# Nanobody substitutions at a helical site on a bacterial ParA family protein

Target, a ParA family protein: MIIVVLSFKGGVAKTITAIHIAESLSKHRGRRVVLGDGDAIRTALNWYKRGLAANHNVGFTVFDGDEQPPDGFTDLVIDTPGNPNEVELTQLANAADFLIIPTSCSPAAIEATIQTLTQFNELTPDRYRVLLSLVPPRPSRRGERVQQALVQASIPTFTQAIQRRDCYLDAELSGCTVSMLSGKAAAGAAAEWESVGAELWKLTKSFR

Starting nanobody (VHH, 112 residues): EVQLVESGGGLVQAGGSLRLSCVASGIIIEKHIVAWYRQPPGNERDWVATIIVTLTGYADSVKGRFTVSRDNAKNTLYLQMNSLEPEDTATYYCWDDDSEIWGQGTLVTVSS

Structure prediction before any mutation:
């Protein structure tokens, strides 16, 4: 199946989302997952190369999105350039089986997401989920309030939000995922992605 | 220099209505996550409502009775409170999540 990760504003953890979704899919029996890096800076590809140099096995391969995908995959995750125009969004919606739309708690990110989804009526609620990312840690209630507002507006949203954590920087620099790090913060991050991944697996059953 | 000034509190009978205002300065409330909280006498502050761009969220205890809105031209947040109950008696606070600034509050007393 083809999973597209896209955003309508920068700074929403799009590449981190693509990486951890690819890892989640790769843990299912018989799945061979590839991640296509379409980001202008090739953040995922550079991360992957660092991981290979450190002998990390993340359970999937990353290829340059401008090149042909490797043969023999079961799942393709696409990390898009972000902020697609209407033509690009239509092409992505037609190519994808399912779309994941990370957004941060910032009003600008929420506004960009809502405006695009309201104007783009080709996606049915079963074809995408918004993922709330970079949620501030407690005692902030910002993530909870944004989540409640999205749900009350009937915007298809993952039940698990992804907290902002410093361990993502360590994972990025080391070329690994948060599931490969030690400590309570990394374990909490890994548990969040396990929850998102389980929901995604259920939502995408019809595309397998 | 962010300031939030609440007004419109007072004494009202149960079943009545009241509209609170929060005038903001030093921020543009349209571009912020802004909320209403309330503190009942002798209790902690409880979340009431949030507005984010065009989205609104409500605590279960006020859903259907309270409406949050804003006037971007006046840089003012509103809380329309209908079907008031004695349990709604509290000091109501405006909150800007981005600056983490509270207003000074406005007292609402709902009598039987």
């Amino acid at each position: 199946m083809i999973i597209v990760v896209l955003s309508f504003k920068g700074g929403v953890a799009k590449t981190i989302t693509a990486i951890h979704i690819a890892e989640s899919l790769s843990k299912h029996r018989g799945r061979r997952v590839v991640l296509g890096d379409g980001d202008a800076i090739r953040t995922a590809l550079n991360w992957y190369k660092r991981g290979l140099a450190a002998n990390h096995n993340v359970g999937f391969t990353v290829f340059d999105g401008d090149e042909q995908p490797p043969d023999g995959f079961t799942d393709l995750v696409i990390d898009t350039p972000g902020n697609p125009n209407e033509v690009e969004l239509t092409q992505l919606a037609n190519a994808a089986d399912f779309l994941i739309i990370p957004t941060s708690c910032s009003p600008a990110a929420i506004e960009a997401t809502i405006q695009t989804l309201t104007q783009f009526n080709e996606l049915t609620p079963d074809r995408y989920r918004v993922l709330l990312s970079l949620v501030p840690p407690r005692p902030s209630r910002r993530g909870e309030r944004v989540q409640q507002a999205l749900v009350q507006a009937s915007i298809p949203t993952f039940t698990q939000a992804i907290q902002r954590r410093d361990c993502y920087l360590d994972a990025e620099l080391s070329g690994c995922t948060v599931s490969m790090l030690s400590g309570k913060a990394a374990a909490g991050a890994a548990a969040e992605w396990e929850s998102v991944g389980a929901e995604l697996w259920k939502l995408t059953k019809s595309f397998r | 220099e962010v300031q939030l000034v609440e007004s419109g509190g007072g004494l009202v009978q149960a079943g009545g209505s009241l509209r609170l205002s929060c005038v903001a300065s030093g921020i543009i409330i349209e571009k912020h996550i802004v909320a209403w909280y309330r503190q009942p006498p002798g209790n902690e502050r409880d979340w009431v409502a949030t507005i984010i761009v065009t989205l609104t969220g409500y605590a279960d205890s006020v859903k259907g009775r309270f409406t949050v809105s804003r006037d971007n031209a006046k840089n003012t947040l509103y809380l329309q409170m209908n079907s008031l109950e004695p349990e709604d008696t509290a000091t109501y606070y405006c909150w800007d999540d981005d600056s983490e600034i509270w207003g000074q509050g406005t007292l609402v007393t709902v009598s039987s």

All structures and effects on binding were computed by a predictive model, and none was measured. Numbering is sequential along each chain and follows no antibody scheme.

The site was mostly helical, combining nonpolar target residues (Pro107, Ile110, Ile114, Val146, Ala149, Leu150) with polar ones (Glu111, Arg142, Arg145, Gln148, Gln152). The binder's CDR2 covered the nonpolar surface, CDR1 and CDR3 met Arg142, and framework Trp47 lay against Arg145 and Gln148. Each variant was built on and compared with the incumbent, the best design so far.

## I33Y

I33Y was predicted to be tolerated, with no clear gain, and was not kept. In CDR1, Ile33 had contacted target Pro107 and Arg142. Tyrosine retained Arg142 but exchanged Pro107 for Arg145 and Val146, apparently an even trade.

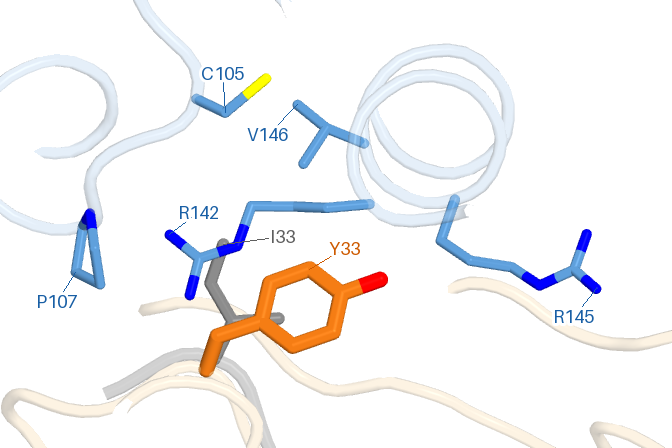
I33Y near target Pro107, Arg142, Arg145 and Val146, with the old side chain gray, the new one orange and target residues blue. Throughout, dashed lines are the polar contacts of just the one model drawn; the description keeps to bonds found in a majority of the models.

## V53E/G57W

This CDR2 pair was predicted to be damaging. Val53 had rested against target Pro107 and Glu111, while Gly57 grazed Ala149 and Gln152. The variant had no reliable pose. Charge repulsion from Glu111 or crowding by tryptophan could have been responsible.

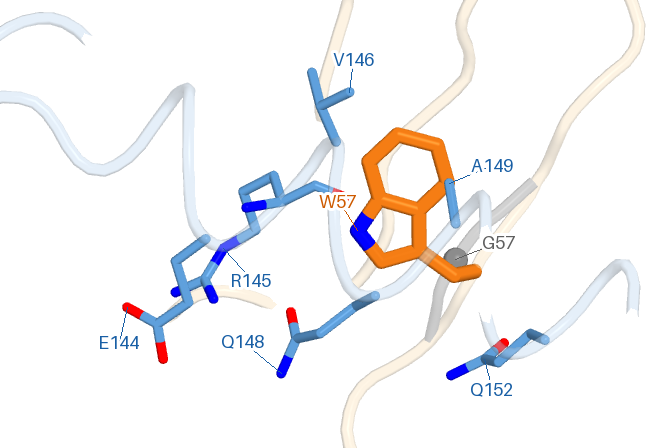
G57W, overlaid on the earlier pose, near target Gln148, Ala149 and Gln152.

## H32W/V53H

H32W/V53H was predicted to be damaging and could not be placed with confidence. In CDR1, His32 had only brushed target Pro107, which Val53 also contacted. Two larger side chains may have crowded that proline, although neither was tested alone.

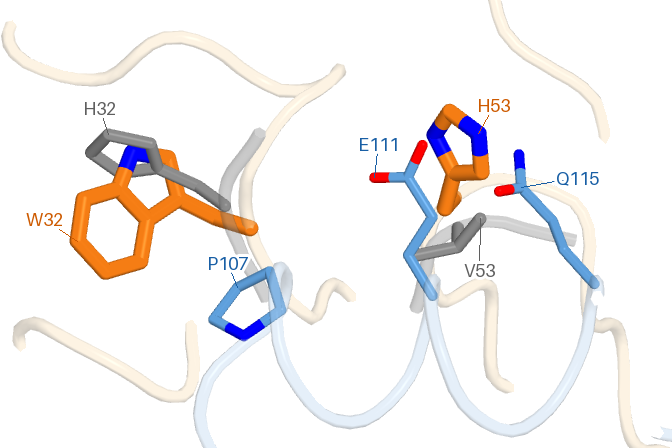
H32W/V53H near target Pro107, Glu111 and Gln115.

## D98W

D98W, in CDR3, was predicted to be advantageous and became the incumbent. Asp98 had formed a salt bridge with target Arg142, whereas tryptophan made no persistent target contact. The contacts did not explain the gain.

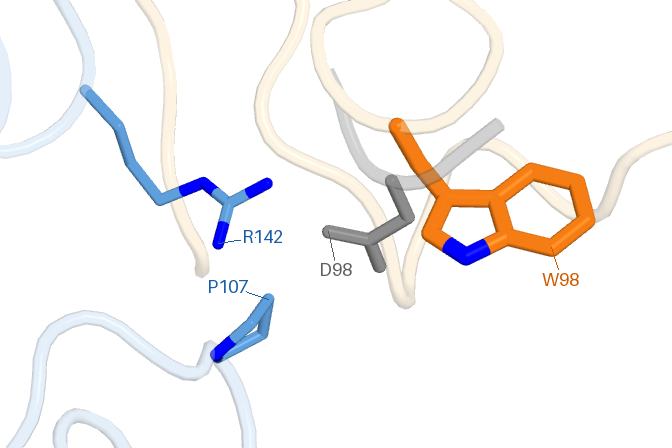
D98W near target Pro107 and Arg142.

## H32V/Y58Q

The prediction for H32V/Y58Q was strongly damaging, with no dependable binding mode. His32 had been marginal to target Pro107, and CDR2 Tyr58 had made a backbone hydrogen bond to target Gln152. Glutamine can offer the same backbone atoms, so any effect on that bond was probably indirect.

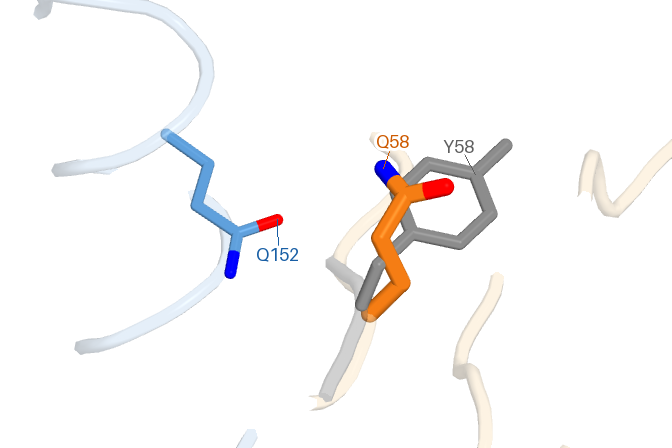
Y58Q beside target Gln152.

## I33F

I33F was predicted to be strongly damaging. Ile33 had lain against target Arg142, and phenylalanine left the pose uncertain. Ring size alone was a poor explanation, since tyrosine had been tolerated, albeit with Asp98 rather than Trp98.

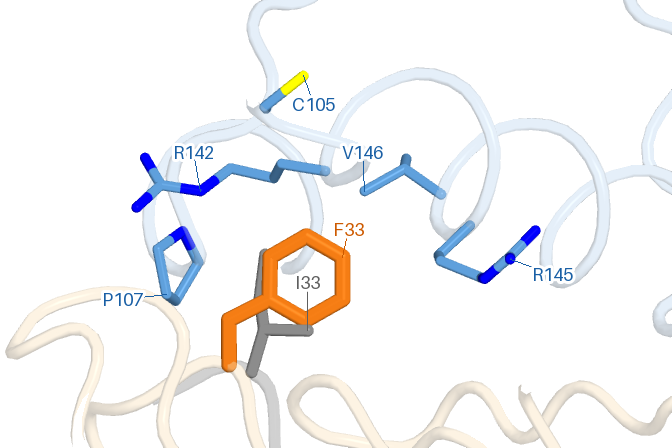
I33F near target Pro107, Arg142 and Arg145.

## I52D/V53G

Together, I52D and V53G were predicted to be strongly damaging. In CDR2, Ile52 had covered target Pro107 and Ile110, and Val53 had met Pro107 and Glu111. No trustworthy pose emerged, plausibly because the pair removed two hydrophobic side chains and put a charge against nonpolar surface.

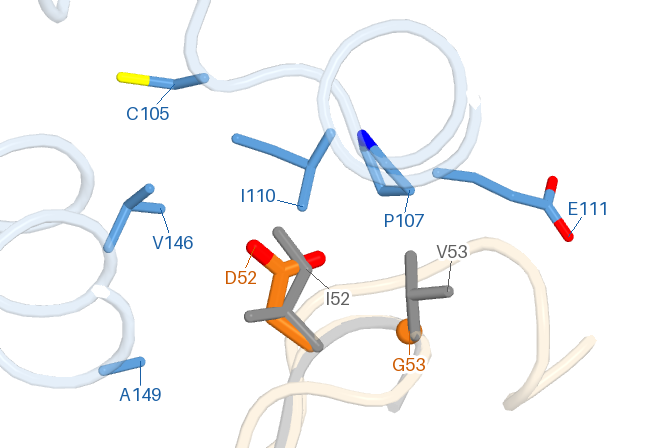
I52D/V53G, overlaid on the earlier pose, near target Pro107, Ile110 and Glu111.

## I33L/I52Y

I33L/I52Y was predicted to be damaging. Leu33 kept the contact with target Arg142. Tyr52 retained Pro107, lost Ile110, reached Cys105 and Val146, and hydrogen-bonded to the Cys105 backbone. Binder Lys31 also settled against Pro107. The added contacts brought no net benefit, perhaps because the ring fitted less well than isoleucine.

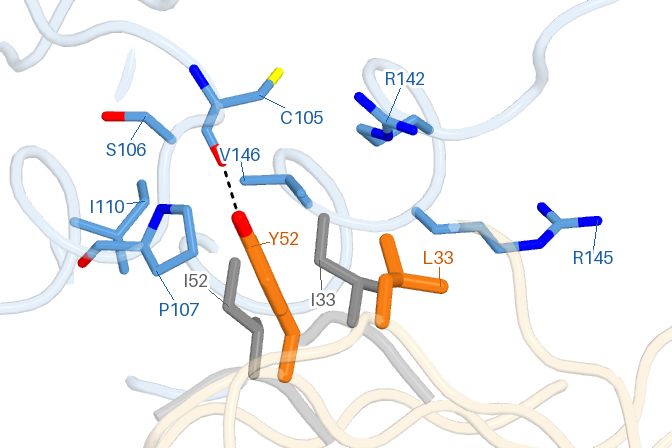
I33L/I52Y near target Cys105, Pro107, Ile110, Arg142 and Val146.

## G57D

On its own, G57D was predicted to be damaging and yielded no credible pose. Gly57 had sat at the edge of target Ala149 and Gln152. Together with the earlier variant containing Trp57, this suggested little room for a side chain, or a backbone shape that favors glycine.

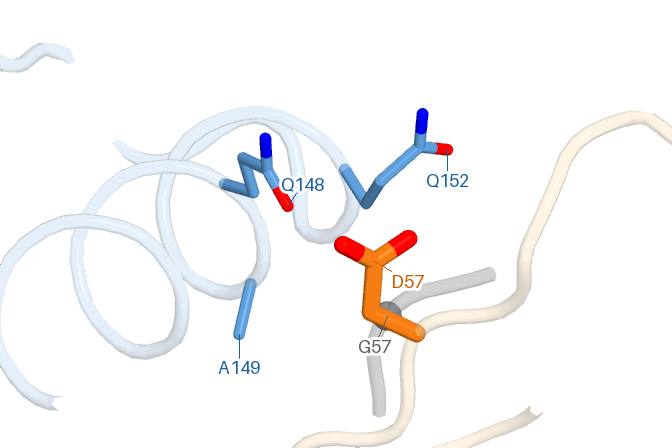
G57D near target Gln148, Ala149 and Gln152.

## K31E/D97E

K31E/D97E was predicted to be strongly damaging, and its placement was unresolved. CDR1 Lys31 had skimmed target Pro107, while CDR3 Asp97 lay against Arg142 in a salt bridge. Either the charge reversal at 31 or the longer acid at 97 could have disturbed the interface.

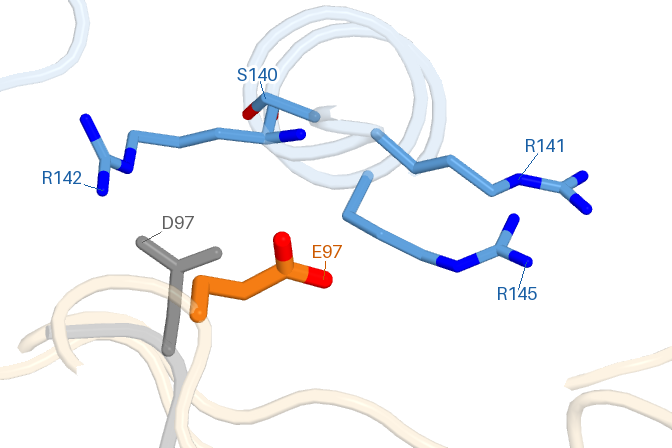
D97E near target Arg141, Arg142 and Arg145.

## I33D/V53L

For I33D/V53L, the predicted effect was strongly damaging. Ile33 had contacted target Arg142, and Val53 had contacted Pro107 and Glu111, but the variant could not be positioned reliably. Aspartate may have sacrificed nonpolar contact along the arginine, or leucine may have been too long.

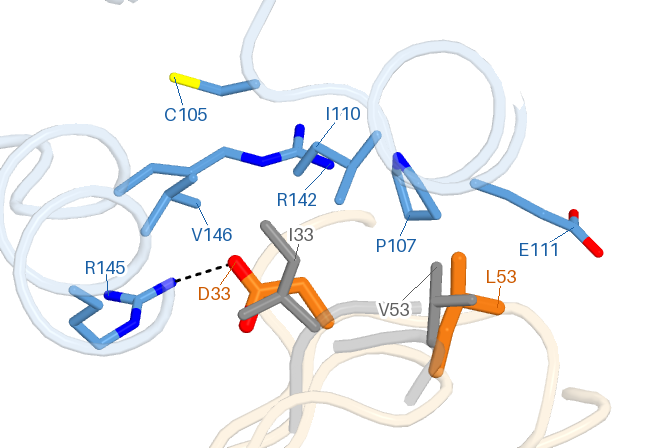
I33D/V53L near target Pro107, Glu111 and Arg142.

## K31N

K31N alone was predicted to be strongly damaging, leaving no convincing pose. The faint contact of Lys31 with target Pro107 did not explain so large a loss. Both variants at this position removed a positive charge, which may have mattered.

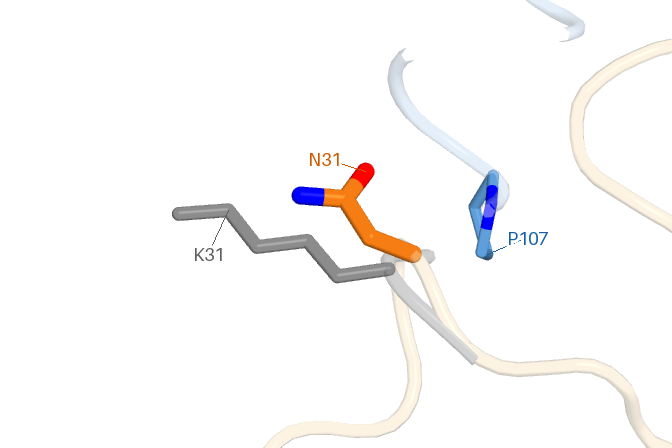
K31N, overlaid on the earlier pose, near target Pro107.

## I33L

I33L by itself was predicted to be advantageous and joined D98W in the incumbent. Like isoleucine, leucine lay against target Arg142. Binder Thr50 gained a contact with Arg145 and Ile52 lost one with Ile110, suggesting that the altered branching shifted the fit. The result also implicated Tyr52 in the earlier I33L/I52Y loss.

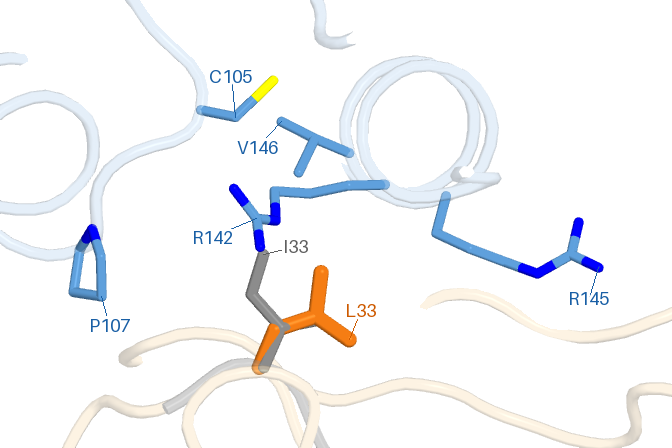
I33L near target Pro107, Arg142 and Arg145.

## I29L/L55I

I29L/L55I was predicted to be damaging. Neither residue at CDR1 position 29 held a target contact. In CDR2, Leu55 had touched target Ile110, Ile114, Ala149 and Leu150, and isoleucine swapped Ile110 for Ala153. Leucine may suit this hydrophobic patch better, but an effect of I29L on the loop could not be excluded.

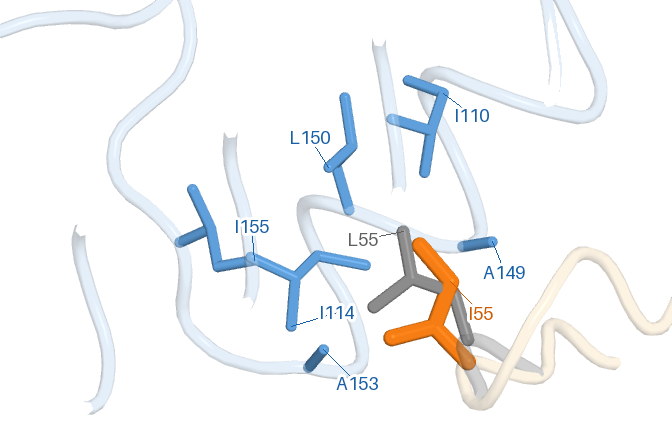
L55I near target Ile110, Ile114, Ala149, Leu150 and Ala153.

## V53R

V53R was predicted to be strongly damaging. Val53 had nestled against target Pro107, Ile110 and Glu111. Although arginine could in principle pair with Glu111, no well-defined complex resulted. Every variant replacing Val53 had lost ground, consistent with a snug space suited to a small hydrophobic residue.

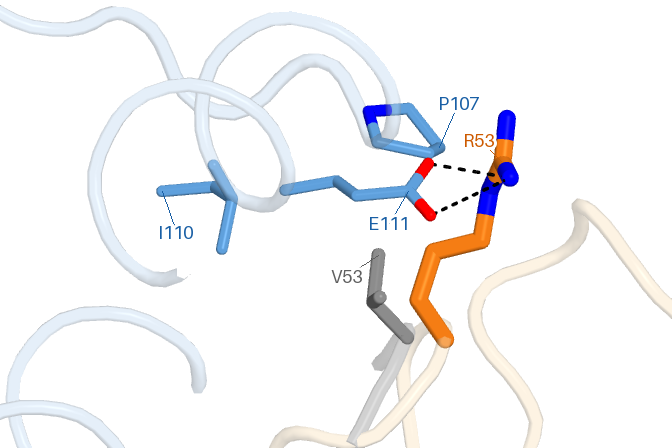
V53R near target Pro107, Ile110 and Glu111.

## W98D/E100K

In CDR3, W98D/E100K was predicted to be strongly advantageous and became the incumbent. Trp98 had made no lasting target contact, whereas the restored Asp98 touched target Pro107 and regained the Arg142 salt bridge. Binder Ile52 recovered Ile110 as Leu55 lost it. Neither Glu100 nor Lys100 engaged the target steadily. The salt bridge could not be given sole credit, because the substitutions came together and removing Asp98 had earlier helped.

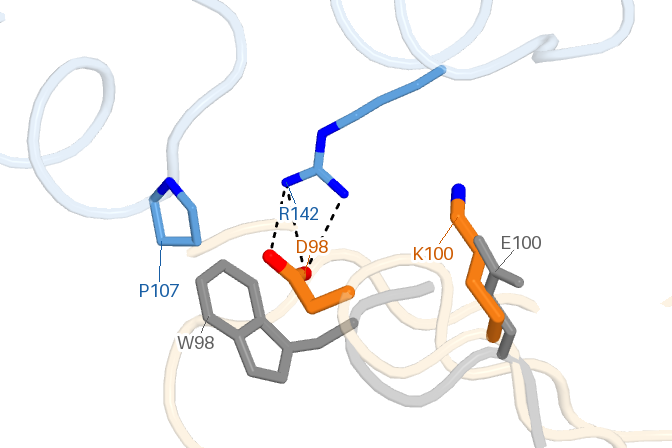
W98D/E100K near target Pro107 and Arg142.

## Final design

The best design overall had the sequence: EVQLVESGGGLVQAGGSLRLSCVASGIIIEKHLVAWYRQPPGNERDWVATIIVTLTGYADSVKGRFTVSRDNAKNTLYLQMNSLEPEDTATYYCWDDDSKIWGQGTLVTVSS

It differed from the start only by I33L/E100K and was predicted to be far better, with a confidently modelled interface.

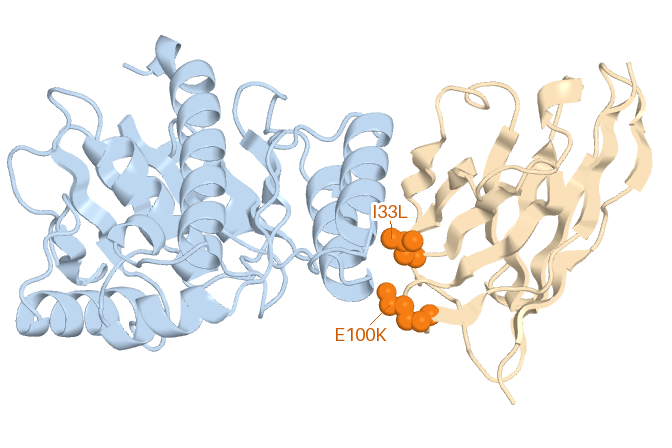
The final complex, with the target pale blue, the binder pale orange and side chains differing from the start as orange spheres.

## What the predictions favored

The predictions favored aliphatic CDR2 side chains on the target's nonpolar surface: Ile52 on Ile110, compact Val53 among Pro107, Ile110, Glu111 and Ile114, and Leu55 on Ile114, Ala149 and Leu150. Binder Trp47 covered Arg145 and Gln148, and the Tyr58 backbone bonded to Gln152.

Target Arg142 was best served by nonpolar Leu33 alongside salt bridges from Asp97 and Asp98, in a design that also carried Lys100. Binder Lys31 formed a salt bridge with target Glu111 in the final model, a possible reason to keep it positive.

The clearest substitutions to avoid were asparagine at 31, phenylalanine at 33, tyrosine at 52, arginine at 53 and aspartate at 57. Other changes at positions 31, 32, 52, 53, 55, 57, 58 and 97 were disfavored only in pairs, so their individual effects remained uncertain.